Substitutions in a minibinder against D,D-heptose 1,7-bisphosphate phosphatase

The target, a D,D-heptose 1,7-bisphosphate phosphatase from Lentisphaerota: MNKAFFLDRDGVVNVEVDYLSDPGQVVIIPGVPEALKLLKQHGFKTIVVTNQSGVARGMYSEADVLAVHRRIRELLAGDGAEIDDFFYCLHHEKYSGPCNCRKPAPGMLLEAAKKYEIDCPHSVMVGDRLSDIAAGRAAGCGKVYLVKTGYGCEVIRNSDVSGIPVAEDLLDAVRQYLGSPEP

The starting binder, 72 residues long: QPPYTPAEQRNDNKIINFAAKQLLERLGLAGESPELYQRIFEIFQEIFREPRHDREAYRELLRLLVGPDDDR

This is the structural model for those sequences.
């Protein structure tokens, strides 16, 4: 059984720009390459799980989603970092009908767990929205973190987040989990 | 403020296109006039091109028309 960090994409890995579809606009959040390298050093799979309703809305295509993921991998590789896989949901109830994969449903995390034989009780979900936290808990993740990047500060300001561990960014979440502020 | 890059413009144009359609739909004017659609699209583009505007604030206004990316 493998252990994993499940990661939201926008606002956790890359800078949130809302409905990101052009690879030229991808910016990796500072500290993410180091976080991913620490996770690999500690034997974690790193799995992105992202809602991409822009496809259901007709704003961009699945090919655009894949081009963004390719650019993310390219930028991370330039810093010696990698992500093991990307799972994405192209659905939205209003535009494409119900589905099992759109967060807060756990479908993408459960699919990844099946594919990579992931031990969810020893795995972590990191997100910038309450739907990420709910998806991680519904999948049986033993730990969740809400990061302040992306929408995280807005979520904290507008919601009761007591009982949810908070981190400044992905690197801080990884350091809190590993018990080392700087490995 | 950093320059408004071609990649940023292409990305914003996809959002602006959908926002213009949503505005017309909410006003009950969807399909009424290609000229009206084009004028609304151009107004939204001009707002984003003006260097004195806070582009993030105007992205927030577009989010009201488009709806949240992660919300159901």
């Amino acid at each position: 059984m493998n252990k994993a960090f499940f990661l939201d994409r926008d606002g956790v890995v890359n800078v949130e720009v809302d409905y990101l579809s052009d690879p030229g606009q991808v910016v990796i959040i500072p500290g993410v390459p180091e976080a991913l390298k620490l996770l690999k050093q500690h034997g974690f799979k790193t799995i992105v799980v992202t809602n991409q309703s822009g496809v259901a809305r007709g704003m961009y295509s699945e090919a655009d989603v894949l081009a963004v993921h390719r650019r993310i991998r390219e930028l991370l590789a330039g810093d010696g970092a990698e992500i093991d896989d990307f799972f994405y949901c192209l659905h939205h109830e209003k535009y494409s009908g119900p589905c099992n994969c759109r967060k807060p449903a756990p479908g993408m995390l459960l699919e990844a767990a099946k594919k990579y034989e992931i031990d969810c009780p020893h795995s972590v979900m990191v997100g910038d929205r309450l739907s990420d936290i709910a998806a991680g808990r519904a999948a049986g993740c033993g730990k969740v973190y809400l990061v302040k990047t992306g929408y995280g500060c807005e979520v904290i300001r507008n919601s009761d987040v007591s009982g949810i561990p908070v981190a400044e960014d992905l690197l801080d979440a990884v350091r809190q989990y590993l018990g080392s502020p700087e490995p | 403020q950093p320059p408004y890059t071609p990649a940023e413009q292409r990305n914003d144009n996809k959002i602006i296109n959908f926002a213009a359609k949503q505005l017309l739909e909410r006003l009950g004017l969807a399909g009424e006039s290609p000229e009206l659609y084009q004028r609304i699209f151009e107004i939204f583009q001009e707002i984003f091109r003006e260097p004195r505007h806070d582009r993030e604030a105007y992205r927030e206004l577009l989010r009201l028309l488009v709806g949240p990316d992660d919300d159901r």

The site centres on a target loop running from Glu16 to Asp22, together with Gly24 and Gln25, the stretch from Ser53 to Asp64, and more distant residues including His92, Tyr95, Arg102 and Arg129. The binder meets it with helix 1, the end of helix 3 and an acidic C-terminal tail. All structures and effects described here come from computation, and none has been measured. Each trial alters the reference, meaning the best design up to that point, and every substitution is in the binder.

Trial 1. The Ala7Gly + Asn11Met + Ile15Phe variant is predicted to bind the target less avidly than the reference. All three positions lie in helix 1. Ala7 rests on target Gly24, Ile15 rests on target Tyr19, and Asn11 hydrogen-bonds to the backbone of target Ser21 and Asp22 and to the side chains of Ser21 and Gln25. The variant cannot be placed reliably on the target. Methionine lacks the amide that makes those bonds, glycine loosens helices and phenylalanine needs more room, so any of them could be responsible.

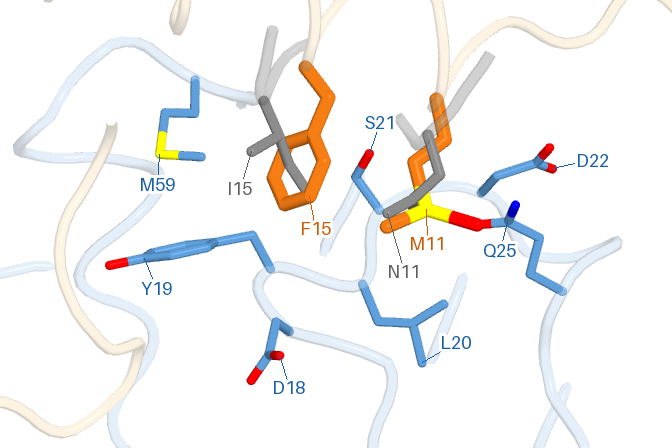
Asn11Met and Ile15Phe near target Tyr19, Ser21, Asp22 and Gln25, with old side chains in gray, new ones in orange and target residues in blue. The close-ups each come from a single predicted structure, whose polar contacts are dashed; the text goes by what most predictions agree on, which may be fewer bonds.

Trial 2. When introduced into this binder, Phe18Tyr + Gln22Met + Gly67Ala is expected to impair binding. In helix 1, Phe18 lies against target Arg57, Met59 and Tyr95, while Gln22 only grazes that tyrosine. Gly67, just beyond helix 3, hydrogen-bonds through its backbone to target Tyr19. No dependable model of the new complex emerges. An added hydroxyl at position 18 or a stiffer backbone at 67 might be costly, but the effects cannot be separated.

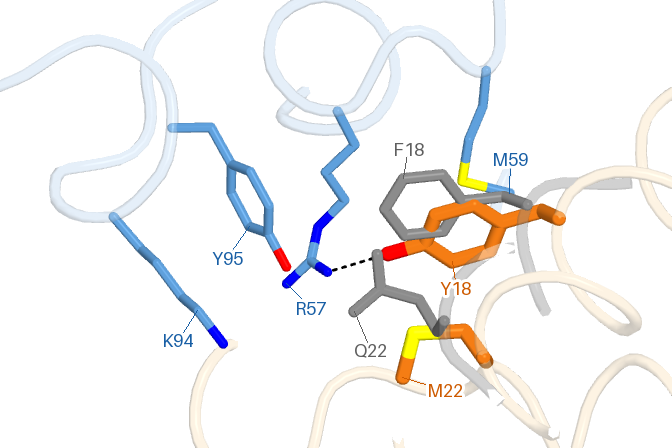
Phe18Tyr and Gln22Met beside target Arg57, Met59, Lys94 and Tyr95.

Trial 3. Where Lys14Arg is made, the binder's computed affinity is roughly preserved. Lys14, in helix 1, forms a hydrogen bond with target Ser21 and a salt bridge with target Asp64. Arginine keeps the positive charge and long reach, so it could plausibly serve both partners, although its placement is too uncertain to confirm this. The substitution is not retained.

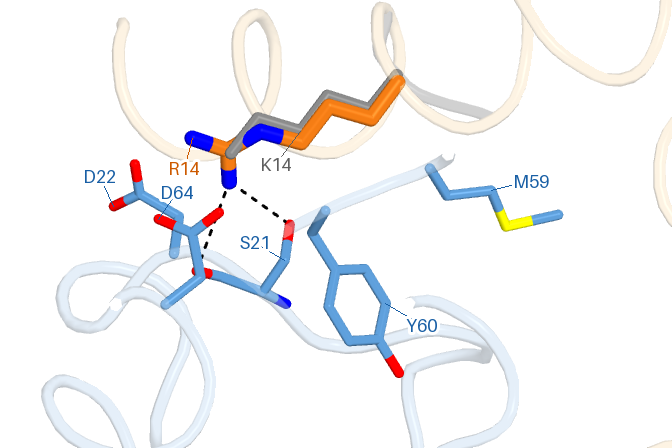
Lys14Arg with target Ser21, Asp22, Tyr60 and Asp64.

Trial 4. With Glu8Pro, the binder underperforms the reference in the predictions. Glu8 sits early in helix 1 and leans on target Gln25, and the variant's binding mode is unresolved. Proline has no backbone amide hydrogen and a short, rigid side chain, so it may distort the helix as well as give up that contact.

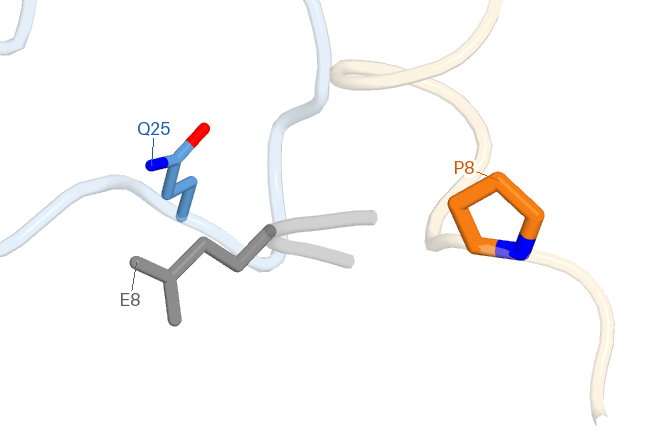
Glu8Pro near target Gln25, with the variant laid onto the earlier design's pose.

Trial 5. It would seem that Ala7Arg + Asn11Tyr + Asp71Gln leaves predicted affinity lower. Two small helix 1 residues, facing target Gly24 and the Ser21 loop, become bulky. In the tail, Asp71, whose backbone hydrogen-bonds to target His92, loses its charge. The new contacts cannot be established. As in trial 1, a setback accompanies the loss of Asn11, which suggests that its hydrogen bonds matter without isolating them.

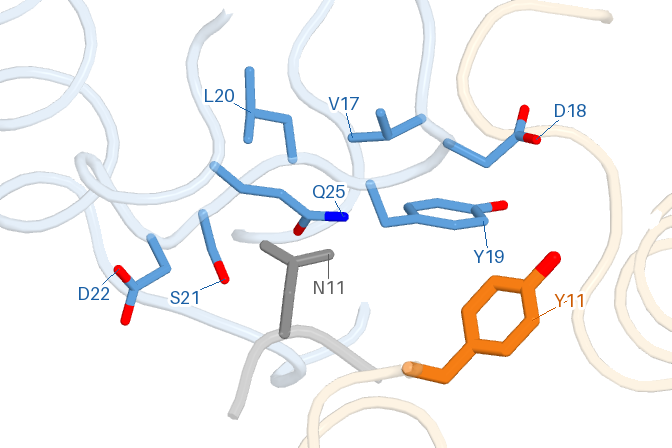
Asn11Tyr beside target Val17 to Asp22 and Gln25, with the variant laid onto the earlier design's pose.

Trial 6. With the reference as the baseline, Arg10His + Lys14Tyr + Asp70Glu lowers modelled affinity. Each original residue makes a salt bridge with the target: Arg10 with Asp22, Lys14 with Asp64, and Asp70 with Arg129. The variant has no trustworthy pose. Histidine and tyrosine are largely uncharged and would probably forfeit both bridges from helix 1, while glutamate keeps the tail's charge but carries it farther out. Their individual shares are unknown.

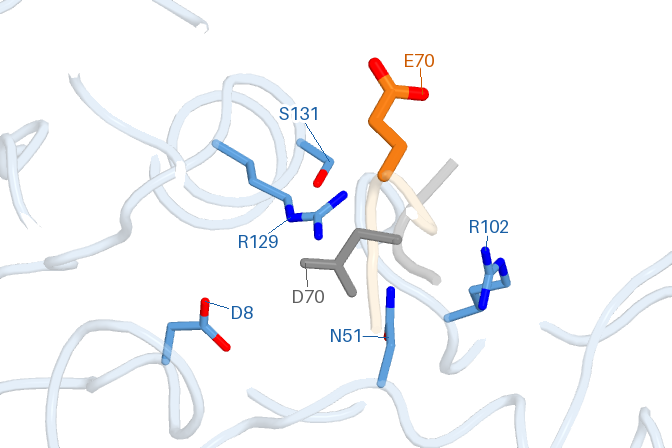
Asp70Glu among target Asn51, Arg102, Arg129 and Ser131.

Trial 7. The Ala7Ser + Gln22Glu + Asp70Pro variant is expected to bind less avidly than the reference. Serine adds a hydroxyl opposite target Gly24, and glutamate adds a charge near target Tyr95. Proline removes the carboxylate that pairs with target Arg129 and constrains the tail. That looks the most drastic change, but with three substitutions and no reliable structure the cause stays open.

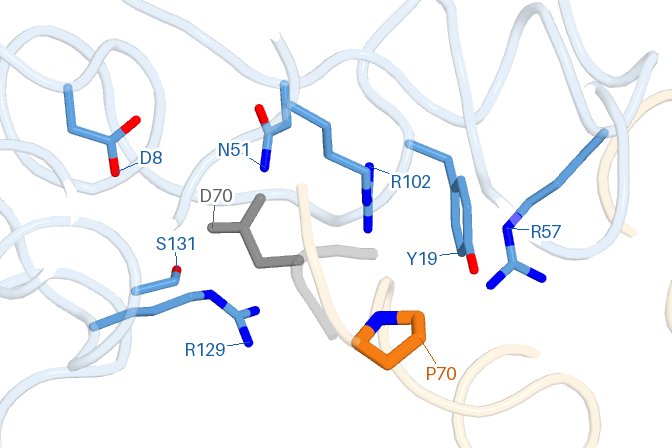
Asp70Pro with target Tyr19, Arg57, Arg102 and Arg129.

Trial 8. Introduced alone, Gly67Lys is predicted to impair binding. The hydrogen bond from Gly67 to target Tyr19 uses only backbone, and where the lysine would lie is unclear. Glycine can adopt backbone angles that are difficult for other residues, and the exit from helix 3 may depend on them. This would also fit the result with alanine in trial 2, where other substitutions were present.

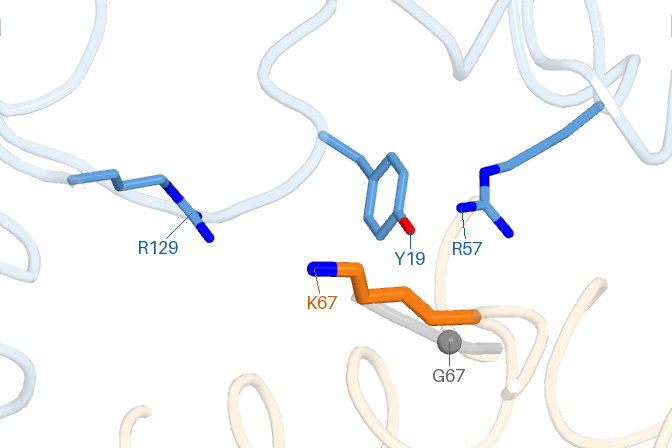
Gly67Lys near target Tyr19, Arg57 and Arg129, with the variant laid onto the earlier design's pose.

Trial 9. Where Arg72Ala is made, predicted affinity climbs. The C-terminal Arg72 has no stable partner on the target, whereas Ala72 settles against target Arg129. Binder Asp69 gains contact with target Asp18 and a backbone hydrogen bond to Arg129, while binder Asp70 gives up its contact and salt bridge with that arginine. Binder Lys14 loses its bridge to target Asp64 and comes to touch target Tyr60. Removing a long, positive side chain probably lets the tail reseat itself beside the target's own arginines. This variant becomes the reference.

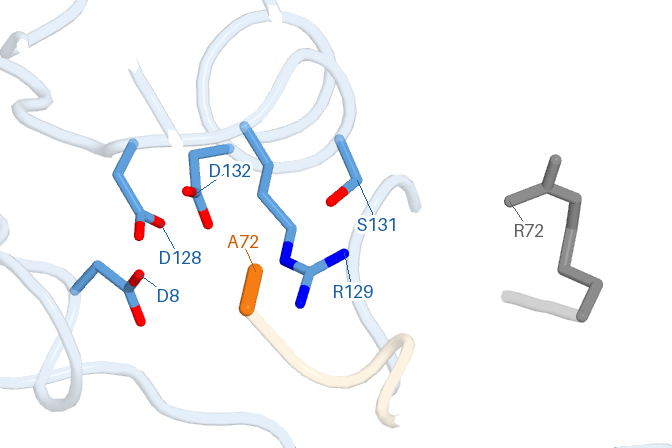
Arg72Ala near target Asp8, Arg129, Ser131 and Asp132, with the old binder laid onto the new pose.

Trial 10. With Asp71Leu, the binder is computed to fall far short of the reference. In the reseated tail, Asp71 nestles against target Asn51, Gln52 and Ser53, hydrogen-bonds to both the backbone and side chain of Ser53, and forms a salt bridge with target Arg102. The leucine variant finds no convincing position. A hydrocarbon side chain can make none of these polar bonds, which probably accounts for the large loss.

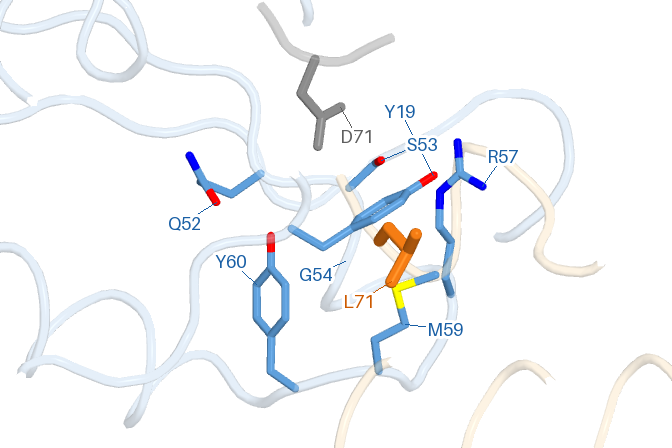
Asp71Leu near target Gln52, Ser53, Arg57 and Tyr60, with the variant laid onto the earlier design's pose.

Trial 11. It would seem that Asp69Asn leaves predicted affinity much higher. Asp69, in the tail, holds its negative charge close to target Glu16 and Asp18. Asn69 instead hydrogen-bonds to Asp18, keeping the packing on target Tyr19 and the backbone bond to target Arg129, though not the hydrogen bonds to Tyr19. The likely explanation is that an amide of nearly the same size turns repulsion into attraction. Elsewhere, binder Lys14 regains target Asp64, and Ala7 and Asn11 add contacts with target Gln25 and Leu20, respectively. Binder Arg63 parts from target Asp18, and Gly67 loses its bond to target Tyr19. Asn69 joins Ala72 in the reference.

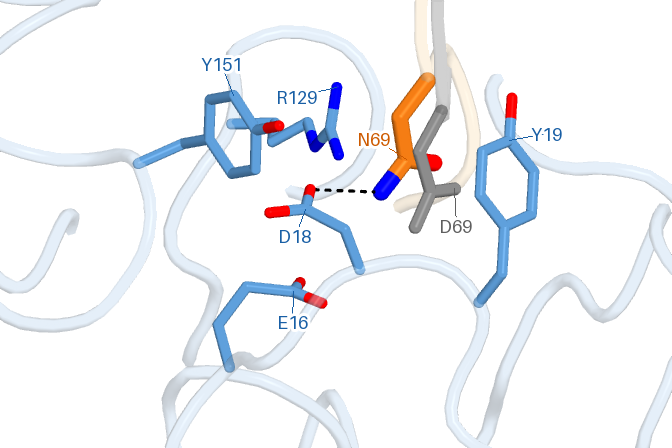
Asp69Asn with target Glu16, Asp18, Tyr19 and Arg129.

Trial 12. Against that baseline, Lys14Arg + Arg39Ala + Val66Ile raises computed affinity. Arg14 keeps the salt bridge to target Asp64 and also lies along target Ser21, hydrogen-bonding to its backbone and side chain. Position 39, in helix 2, makes no lasting target contact before or after. At the end of helix 3, Ile66 still touches target Tyr19 but lacks the valine's contacts with target Met59 and Arg57. Also in helix 3, Glu56 gains a salt bridge with target Arg157, and Arg59 trades a hydrogen bond to target Tyr151 for one to the backbone of Gly150. No single substitution can be credited, particularly as Lys14Arg alone made little difference in the starting binder. All three are carried forward.

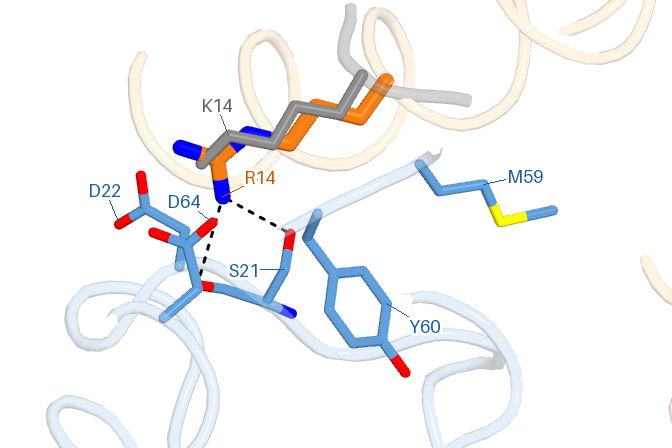
Lys14Arg beside target Ser21, Met59, Tyr60 and Asp64.

Trial 13. The Asp71Asn variant is predicted to bind less avidly than the reference. Asn71 keeps the hydrogen bonds to target Ser53, adds one to target Tyr60 and touches target Tyr19. However, the salt bridge with target Arg102 and the backbone bond to target Arg129 disappear, so the charge appears to be worth more than the new contacts. The same exchange thus has opposite effects at positions 69 and 71, probably because one faces acids and the other an arginine.

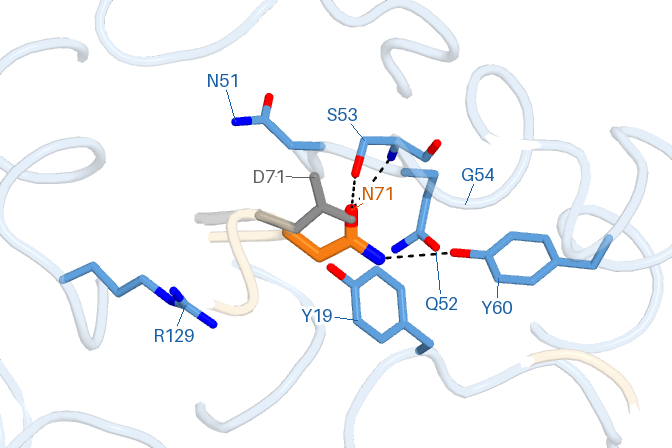
Asp71Asn among target Tyr19, Asn51, Gln52, Ser53 and Tyr60.

Trial 14. When introduced into this binder, Asp71His is expected to impair binding severely. No reliable complex is obtained, and the bulkier ring has no negative charge to offer target Arg102. The variants at this position suggest that both charge and shape count: asparagine preserves the shape and costs less, whereas leucine and histidine preserve neither.

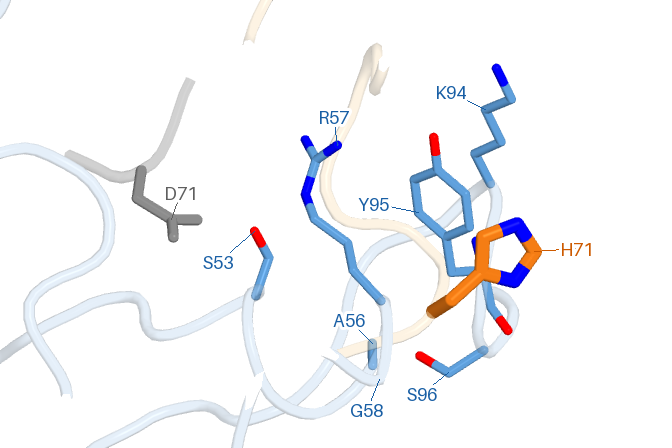
Asp71His near target Ser53, Arg57 and Tyr95, with the variant laid onto the earlier design's pose.

Trial 15. Where Glu8Leu + Ile15Tyr + Ala72Asp is made, modelled affinity drops sharply. In helix 1, Glu8 contacts target Gln25 and Ile15 contacts target Tyr19. Ala72 fits against target Arg129 and Ser131, with its backbone hydrogen-bonded to target Asn51 and Lys103. The variant's arrangement is undetermined. Aspartate might crowd this spot or be repelled by target Asp8 and Asp132, but the helix substitutions could equally contribute.

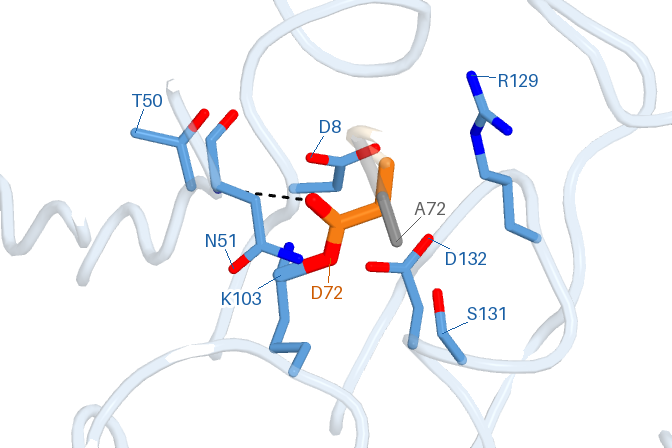
Ala72Asp among target Asp8, Asn51, Lys103, Arg129, Ser131 and Asp132.

The best design is that of trial 12, which carries Lys14Arg + Arg39Ala + Val66Ile + Asp69Asn + Arg72Ala. It is predicted to bind far better than the starting binder, and its interface is modelled with confidence.

Its sequence: QPPYTPAEQRNDNRIINFAAKQLLERLGLAGESPELYQAIFEIFQEIFREPRHDREAYRELLRLLIGPNDDA

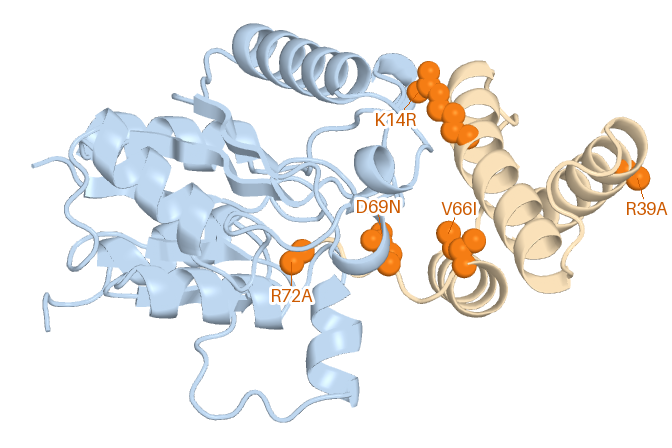
The whole final complex, with the target in pale blue, the binder in pale orange and the side chains that differ from the start as orange spheres.

The predictions favor, above all, a tail matched to the target's local charges. Binder position 69 suits a neutral amide beside target Glu16 and Asp18. Position 71 suits a compact carboxylate that reaches target Ser53 and Arg102, and position 72 suits a small, uncharged side chain against target Arg129. In the best design, binder Asp70 also pairs with target Arg57 and Arg102.

The favored helices have support mainly from contacts and combined substitutions. In helix 1, positive residues at 10 and 14 meet target Asp22 and Asp64, Asn11 bonds to the loop around target Ser21, and Phe18 covers target Arg57, Met59 and Tyr95. Aliphatic residues at 15, 62 and 66 pack on target Tyr19, while Arg55, Arg59 and Arg63 of helix 3 address the target acids Asp18 and Glu154. The predictions advise against proline at binder position 8, lysine in place of Gly67, aspartate at 69, arginine at 72, and uncharged or bulky replacements for Asp71.